# Nanobody variants against a DUF2605 domain-containing protein

The target was a DUF2605 domain-containing protein from Synechococcales.

Target sequence: MNQEADALLESLLDSLLNDFNHWFKRGQELLKACPDSVMPRVEREAMGVRIDEGLKAIIATRALVNATPAAMAISMEAMTPWHQLVIEVWGLAARVSEANAKNSL

Starting nanobody, numbered sequentially along the chain: QVQLQESGGGLVQPGGSLRLSCAASGFTFSSYYMSWVRQAPEKGLEWVSTILPGGGKTYYKDSVKGRFTVSRDNAKNTLYLQMNSLKPEDAAQYYCARASLRVSSSGGDPFDLRGQGTQVTVSS

The two are predicted to dock like this:
Amino acid sequence: MNQEADALLESLLDSLLNDFNHWFKRGQELLKACPDSVMPRVEREAMGVRIDEGLKAIIATRALVNATPAAMAISMEAMTPWHQLVIEVWGLAARVSEANAKNSL
Amino acid sequence: QVQLQESGGGLVQPGGSLRLSCAASGFTFSSYYMSWVRQAPEKGLEWVSTILPGGGKTYYKDSVKGRFTVSRDNAKNTLYLQMNSLKPEDAAQYYCARASLRVSSSGGDPFDLRGQGTQVTVSS
């Protein structure tokens, strides 16, 4: 039984969950400040729902791993769709930043 | 010095294909998420595709799924975008960009490095 390997995997998982949580919350902030010219209301609302579900999934994943550490490998695989959502948050951040720079026209 | 240099753009007919390349230098390419983003004249930056550092996972904007394929060769520090079944809507300046999930490295713009871009024009 390799308890040091399990501890390293738990630390990695916790770090990943914190980073995803940060970007999802940043996504919520960006959506609140996002003008229609950057993203139409319908798209903003749909993305907001996906971010809210992502935040709930992070909470559920922490609870699962705390209750059943053997679930860590399954929990890492469950993060795969979260990468796409973070990438979309990064794209939104860049678009909002570009729009703000152009306001000085 | 840290650089990204795109190439492979050009003029194609609708339904045509192009393969973009992005040469990276001056940083540990294999450690970064690499993305393609594009900018059309009347639109802001639009995310197109991302590939994880290991190359095993790829992500696409819905409108390009099934038509575009992102890949990377970490031994050559090169990112690729194979674009098939091109549409007029795909015409844009295409940039490669790097990103990191790590919060401390992101600042206000998570795509902290991008190249000069390469132009893709689709005309009938």

All structures were computed, and every effect on binding was estimated from the modelled interfaces rather than measured.

## Mutant 1: Ala99Ile

Ala99Ile yielded a binder predicted to grip the target less firmly than the starting design, which remained the running best. In the binder's CDR3 loop, Ala99 had rested against target Trp90. The mutant could not be placed reliably, perhaps because a branched side chain needed more room than the indole ring allowed.

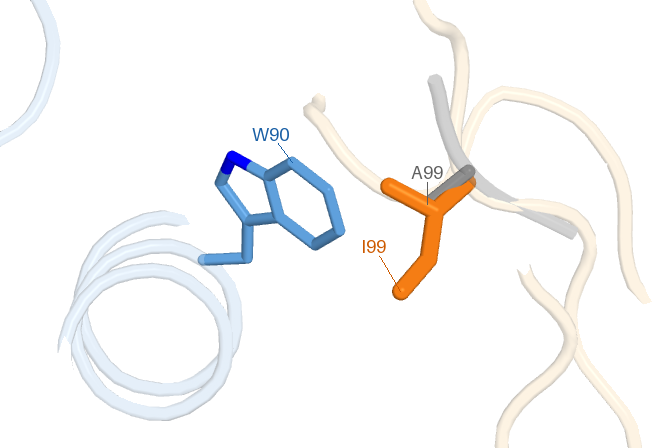
Ala99Ile laid onto the earlier pose beside target Trp90, with the old side chain gray, the new one orange and the target blue. Here and below, any dashes link polar atoms that lie close in one sampled model; a bond that most other predictions lack is treated as absent in the text.

## Mutant 2: Leu101Val

As a result of Leu101Val, predicted affinity decreased. Leu101 in CDR3 had touched target Asp19, Phe20, Val86 and Trp90, while its backbone hydrogen-bonded to Trp23. The mutant had no dependable binding geometry. Valine is also hydrophobic, but may have been too short to reach across this largely nonpolar patch.

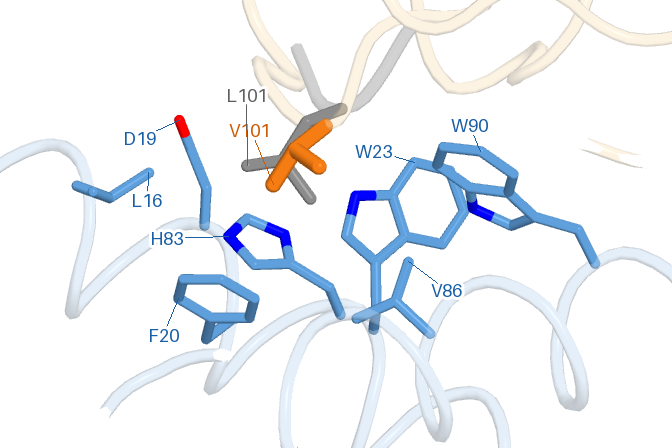
Leu101Val with target Leu16, Asp19, Phe20, Trp23, His83, Val86 and Trp90.

## Mutant 3: Ala99Met

What Ala99Met did was reduce predicted binding. Alanine's contact with target Trp90 gave way to an uncertain placement of the binder. Methionine is unbranched and flexible, so its setback alongside isoleucine's pointed to size as the likelier problem.

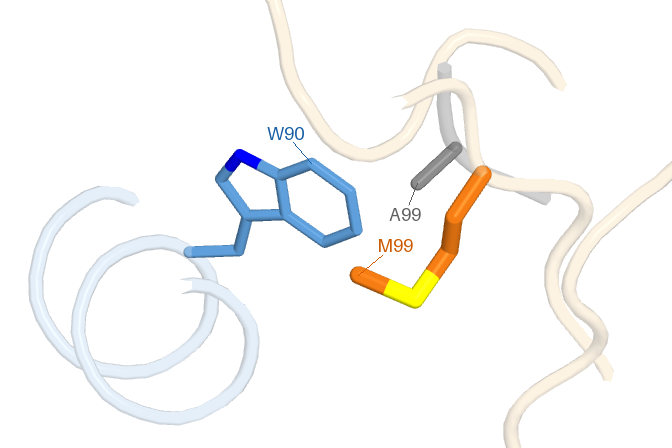
Ala99Met beside target Trp90.

## Mutant 4: Phe111Tyr

Upon the Phe111Tyr swap, the complex was predicted to form far more readily, and this mutant became the running best. The old and new CDR3 rings both lay against target Trp90. Tyrosine kept the aromatic surface and added a hydroxyl, but no new hydrogen bond appeared, so the contacts did not explain the large gain.

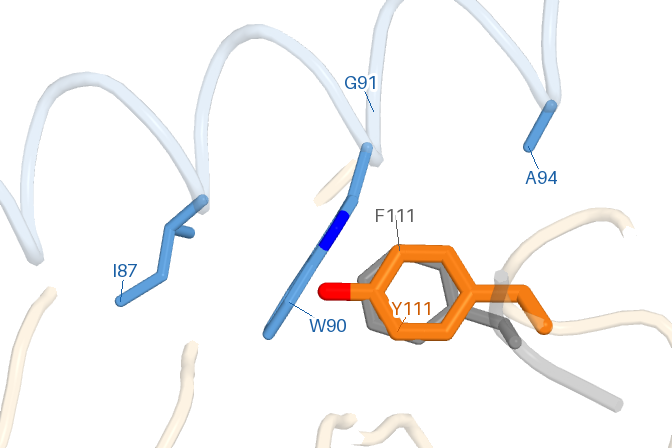
Phe111Tyr with target Ile87, Trp90, Gly91 and Ala94.

## Mutant 5: Tyr111Met

When Tyr111Met was introduced, the running best remained the better predicted binder. Methionine still met target Trp90, but binder Val103 lost its contact with target Asp19. A flexible chain may have supported CDR3 less well than a flat, rigid ring.

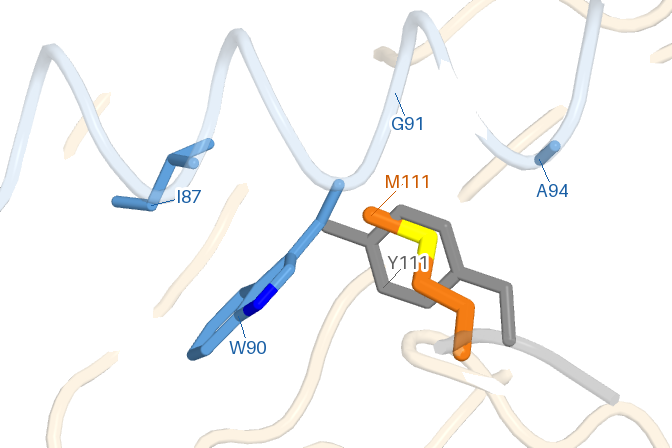
Tyr111Met with target Ile87, Trp90, Gly91 and Ala94.

## Mutant 6: Tyr33Asn

Checked in silico, Tyr33Asn looked like a large downgrade. Tyr33 in CDR1 had hydrogen-bonded to target His83 and leaned against both His83 and Trp90. No trustworthy arrangement emerged with asparagine, which can form hydrogen bonds but probably lacked the reach and ring surface to engage both residues.

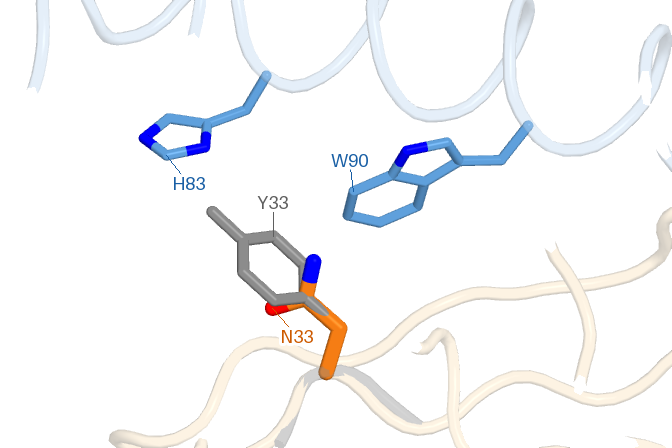
Tyr33Asn laid onto the earlier pose, with target His83 and Trp90.

## Mutant 7: Gly108Val

Gly108Val gave a binder expected to hold the target about as firmly as the running best, and it was not carried forward. Gly108 in CDR3 had only grazed target Trp23, and valine made no consistent contact. The added side chain apparently neither obstructed nor extended the interface.

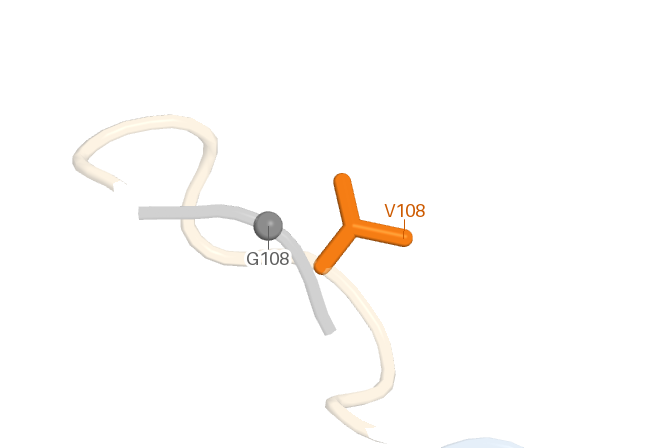
Gly108Val with the old binder laid onto the new pose and no target residue near enough to draw.

## Mutant 8: Tyr111Asn

As a result of Tyr111Asn, computed affinity fell sharply. Whereas tyrosine had sat against target Trp90, asparagine merely brushed Trp90 and Gly91. Binder Val103 also parted from target Asp19, and binder Pro110 from target Ala93. Together with the methionine result, this suggested that a ring at position 111 helped position the wider loop.

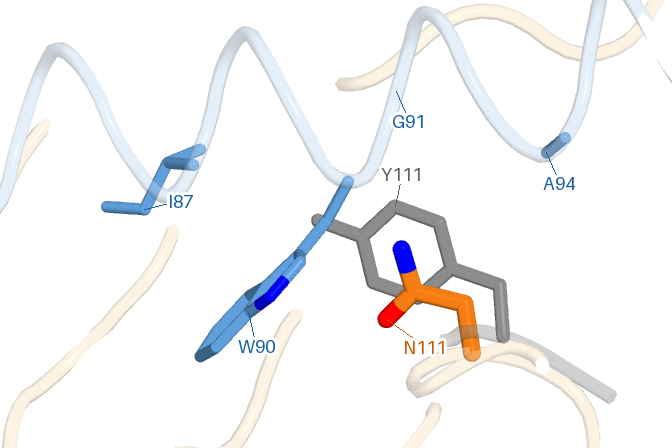
Tyr111Asn with target Ile87, Trp90, Gly91 and Ala94.

## Mutant 9: Leu52Asp

The effect of Leu52Asp was to boost predicted binding, and the swap joined Phe111Tyr in the running best. Leu52 in CDR2 had touched target His83 in the starting design but had no stable contact by this stage, and aspartate made none either. Elsewhere, framework Leu45 gained a contact with target Glu98, while binder Tyr59 lost one with target His83. The benefit may therefore have been indirect, through a small shift in how the binder sat.

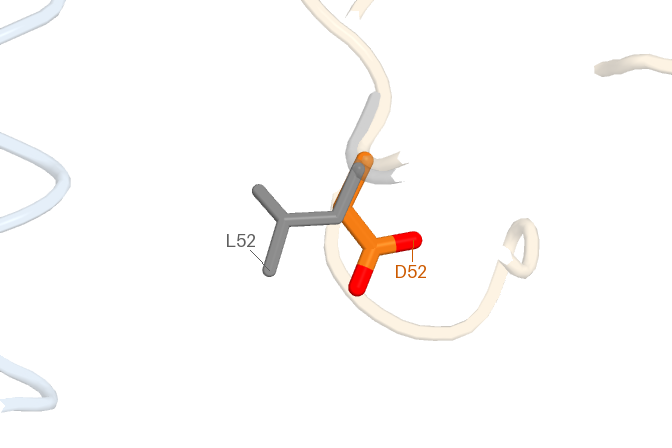
Leu52Asp, with no target residue near enough to draw.

## Mutant 10: Ala99Leu

Upon the Ala99Leu swap, the complex was predicted to form far less readily. Alanine had again adjoined target Trp90, whereas the leucine mutant found no well-defined position. Like isoleucine and methionine, leucine probably crowded a space suited to a methyl group.

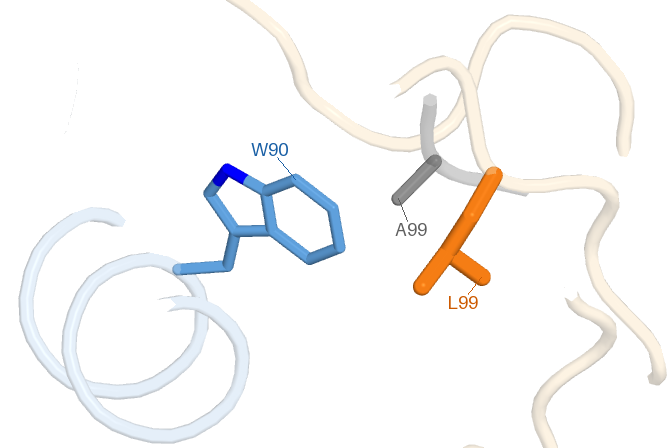
Ala99Leu beside target Trp90.

## Mutant 11: Tyr59Val

When Tyr59Val was introduced, the running best remained by far the better predicted binder. Valine at this CDR2 position kept tyrosine's contacts with target Gln84 and Ile87. Binder Tyr33 even gained a contact with target Ile87, as did binder Trp47 with target Gly91. The contacts thus did not account for the loss, although valine may have covered the same residues less fully than a broad ring.

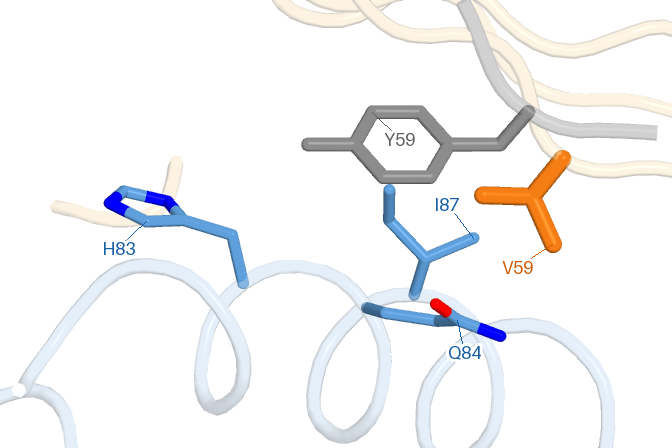
Tyr59Val with target His83, Gln84 and Ile87.

## Mutant 12: Tyr59Asn

Assessed in silico, Tyr59Asn appeared to be a major downgrade. Tyrosine had lain along target Gln84 and Ile87, but the mutant's docking was unresolved. Since a smaller polar residue and a smaller nonpolar one both fared badly, this stretch of helix seemed to favor tyrosine's size or aromatic face.

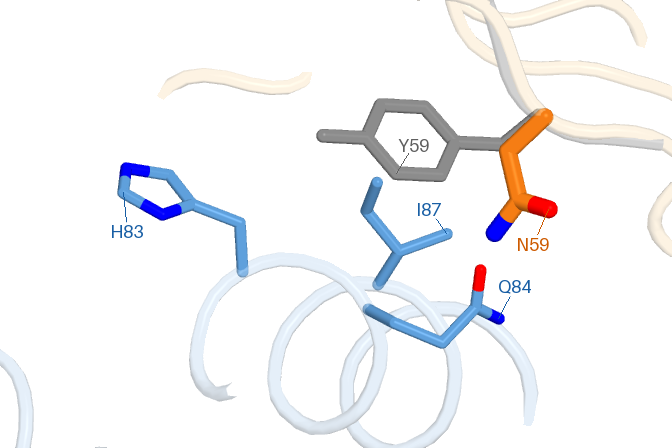
Tyr59Asn laid onto the earlier pose, with target His83, Gln84 and Ile87.

## Mutant 13: Thr50Gly

Thr50Gly yielded a binder predicted to grip the target far less firmly than the running best. Thr50 in CDR2 had abutted target Ile87, and without it the binder's orientation was uncertain. Glycine removed the side chain that met this hydrophobic residue and may also have loosened the backbone.

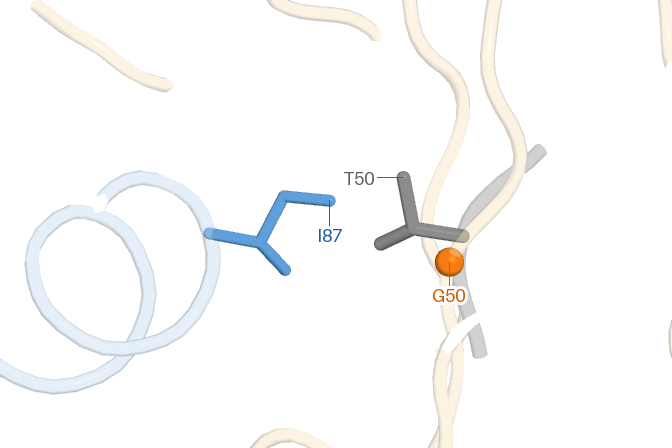
Thr50Gly beside target Ile87.

## Mutant 14: Tyr33Arg

Following Tyr33Arg, modelled affinity decreased. Tyrosine had contacted target His83 and Trp90, with a hydrogen bond to the former. In a different pose, arginine instead hydrogen-bonded to target Ser15, touched Leu16 and formed a salt bridge with Asp19. These new interactions apparently did not compensate for the arrangement that tyrosine had supported.

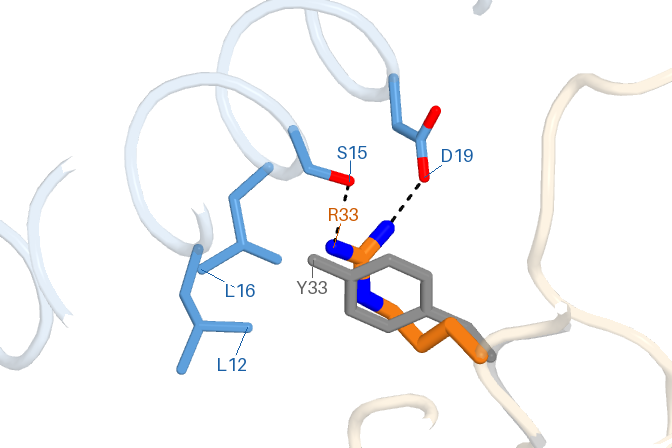
Tyr33Arg with the old binder laid onto the new pose, showing target Leu12, Ser15, Leu16 and Asp19.

## Mutant 15: Leu101Val

What Leu101Val did, now alongside Asp52 and Tyr111, was greatly reduce predicted binding. In the running best, leucine touched target Phe20 and Val86 and retained its backbone hydrogen bond to Trp23. Valine again left the complex poorly defined, consistent with a need for leucine's longer reach.

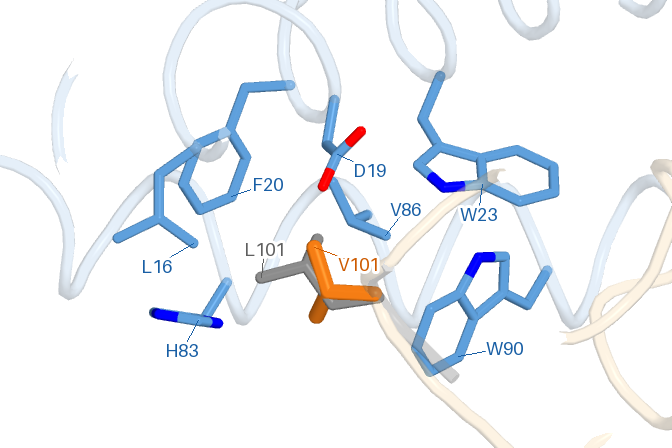
Leu101Val with target Leu16, Asp19, Phe20, Trp23, His83, Val86 and Trp90.

## Mutant 16: Val103Pro

Upon the Val103Pro swap, the complex was predicted to form more readily, making this mutant the running best. Val103 in CDR3 had touched target Asp19 and His22, with a backbone hydrogen bond to Asp19. Proline, which has no backbone NH, lost that bond but kept both contacts and added Trp23. The extra contact, and possibly a stiffer loop, may have outweighed the missing bond.

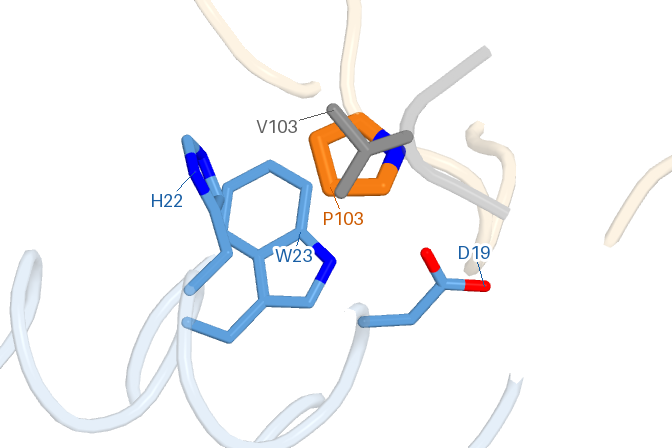
Val103Pro with target Asp19, His22 and Trp23.

## Leu52Asp + Val103Pro + Phe111Tyr

The best design overall carried Leu52Asp + Val103Pro + Phe111Tyr. It was predicted to bind far better than the starting design, and its interface was modelled with confidence.

Final sequence: QVQLQESGGGLVQPGGSLRLSCAASGFTFSSYYMSWVRQAPEKGLEWVSTIDPGGGKTYYKDSVKGRFTVSRDNAKNTLYLQMNSLKPEDAAQYYCARASLRPSSSGGDPYDLRGQGTQVTVSS

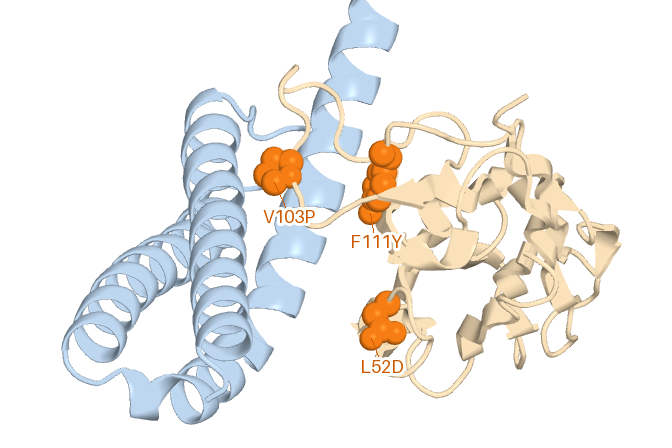
The whole final complex, with the target pale blue, the binder pale orange and the side chains of Leu52Asp + Val103Pro + Phe111Tyr as orange spheres.

## What the predictions favored

The predictions favored a close, largely aromatic and hydrophobic fit against the target's helices. Target Trp90 was surrounded by binder Tyr33, Ala99, Pro110 and Tyr111. Tyrosine was the best residue tried at 33 and 111, and the small alanine was best at 99. Target Ile87 was covered by binder Trp47, Thr50 and Tyr59, with threonine preferred to glycine at 50 and the large ring preferred at 59.

Toward the target's N-terminus, the models favored leucine at binder position 101, bridging target Phe20 and Val86, and proline at 103, against target Asp19, His22 and Trp23. Polar contacts completed the final interface: binder Arg102 hydrogen-bonded to target Ser15 and formed a salt bridge with Asp19, while the backbones of binder Gly107 and Gly108 bonded to target Arg26. No swap isolated the value of these bonds. Aspartate was preferred to leucine at binder position 52 despite making no lasting contact.

The predictions argued against enlarging Ala99, shortening Leu101, removing the side chain of Thr50, or replacing Tyr33, Tyr59 or Tyr111 with nonaromatic residues, even where the replacement brought new contacts.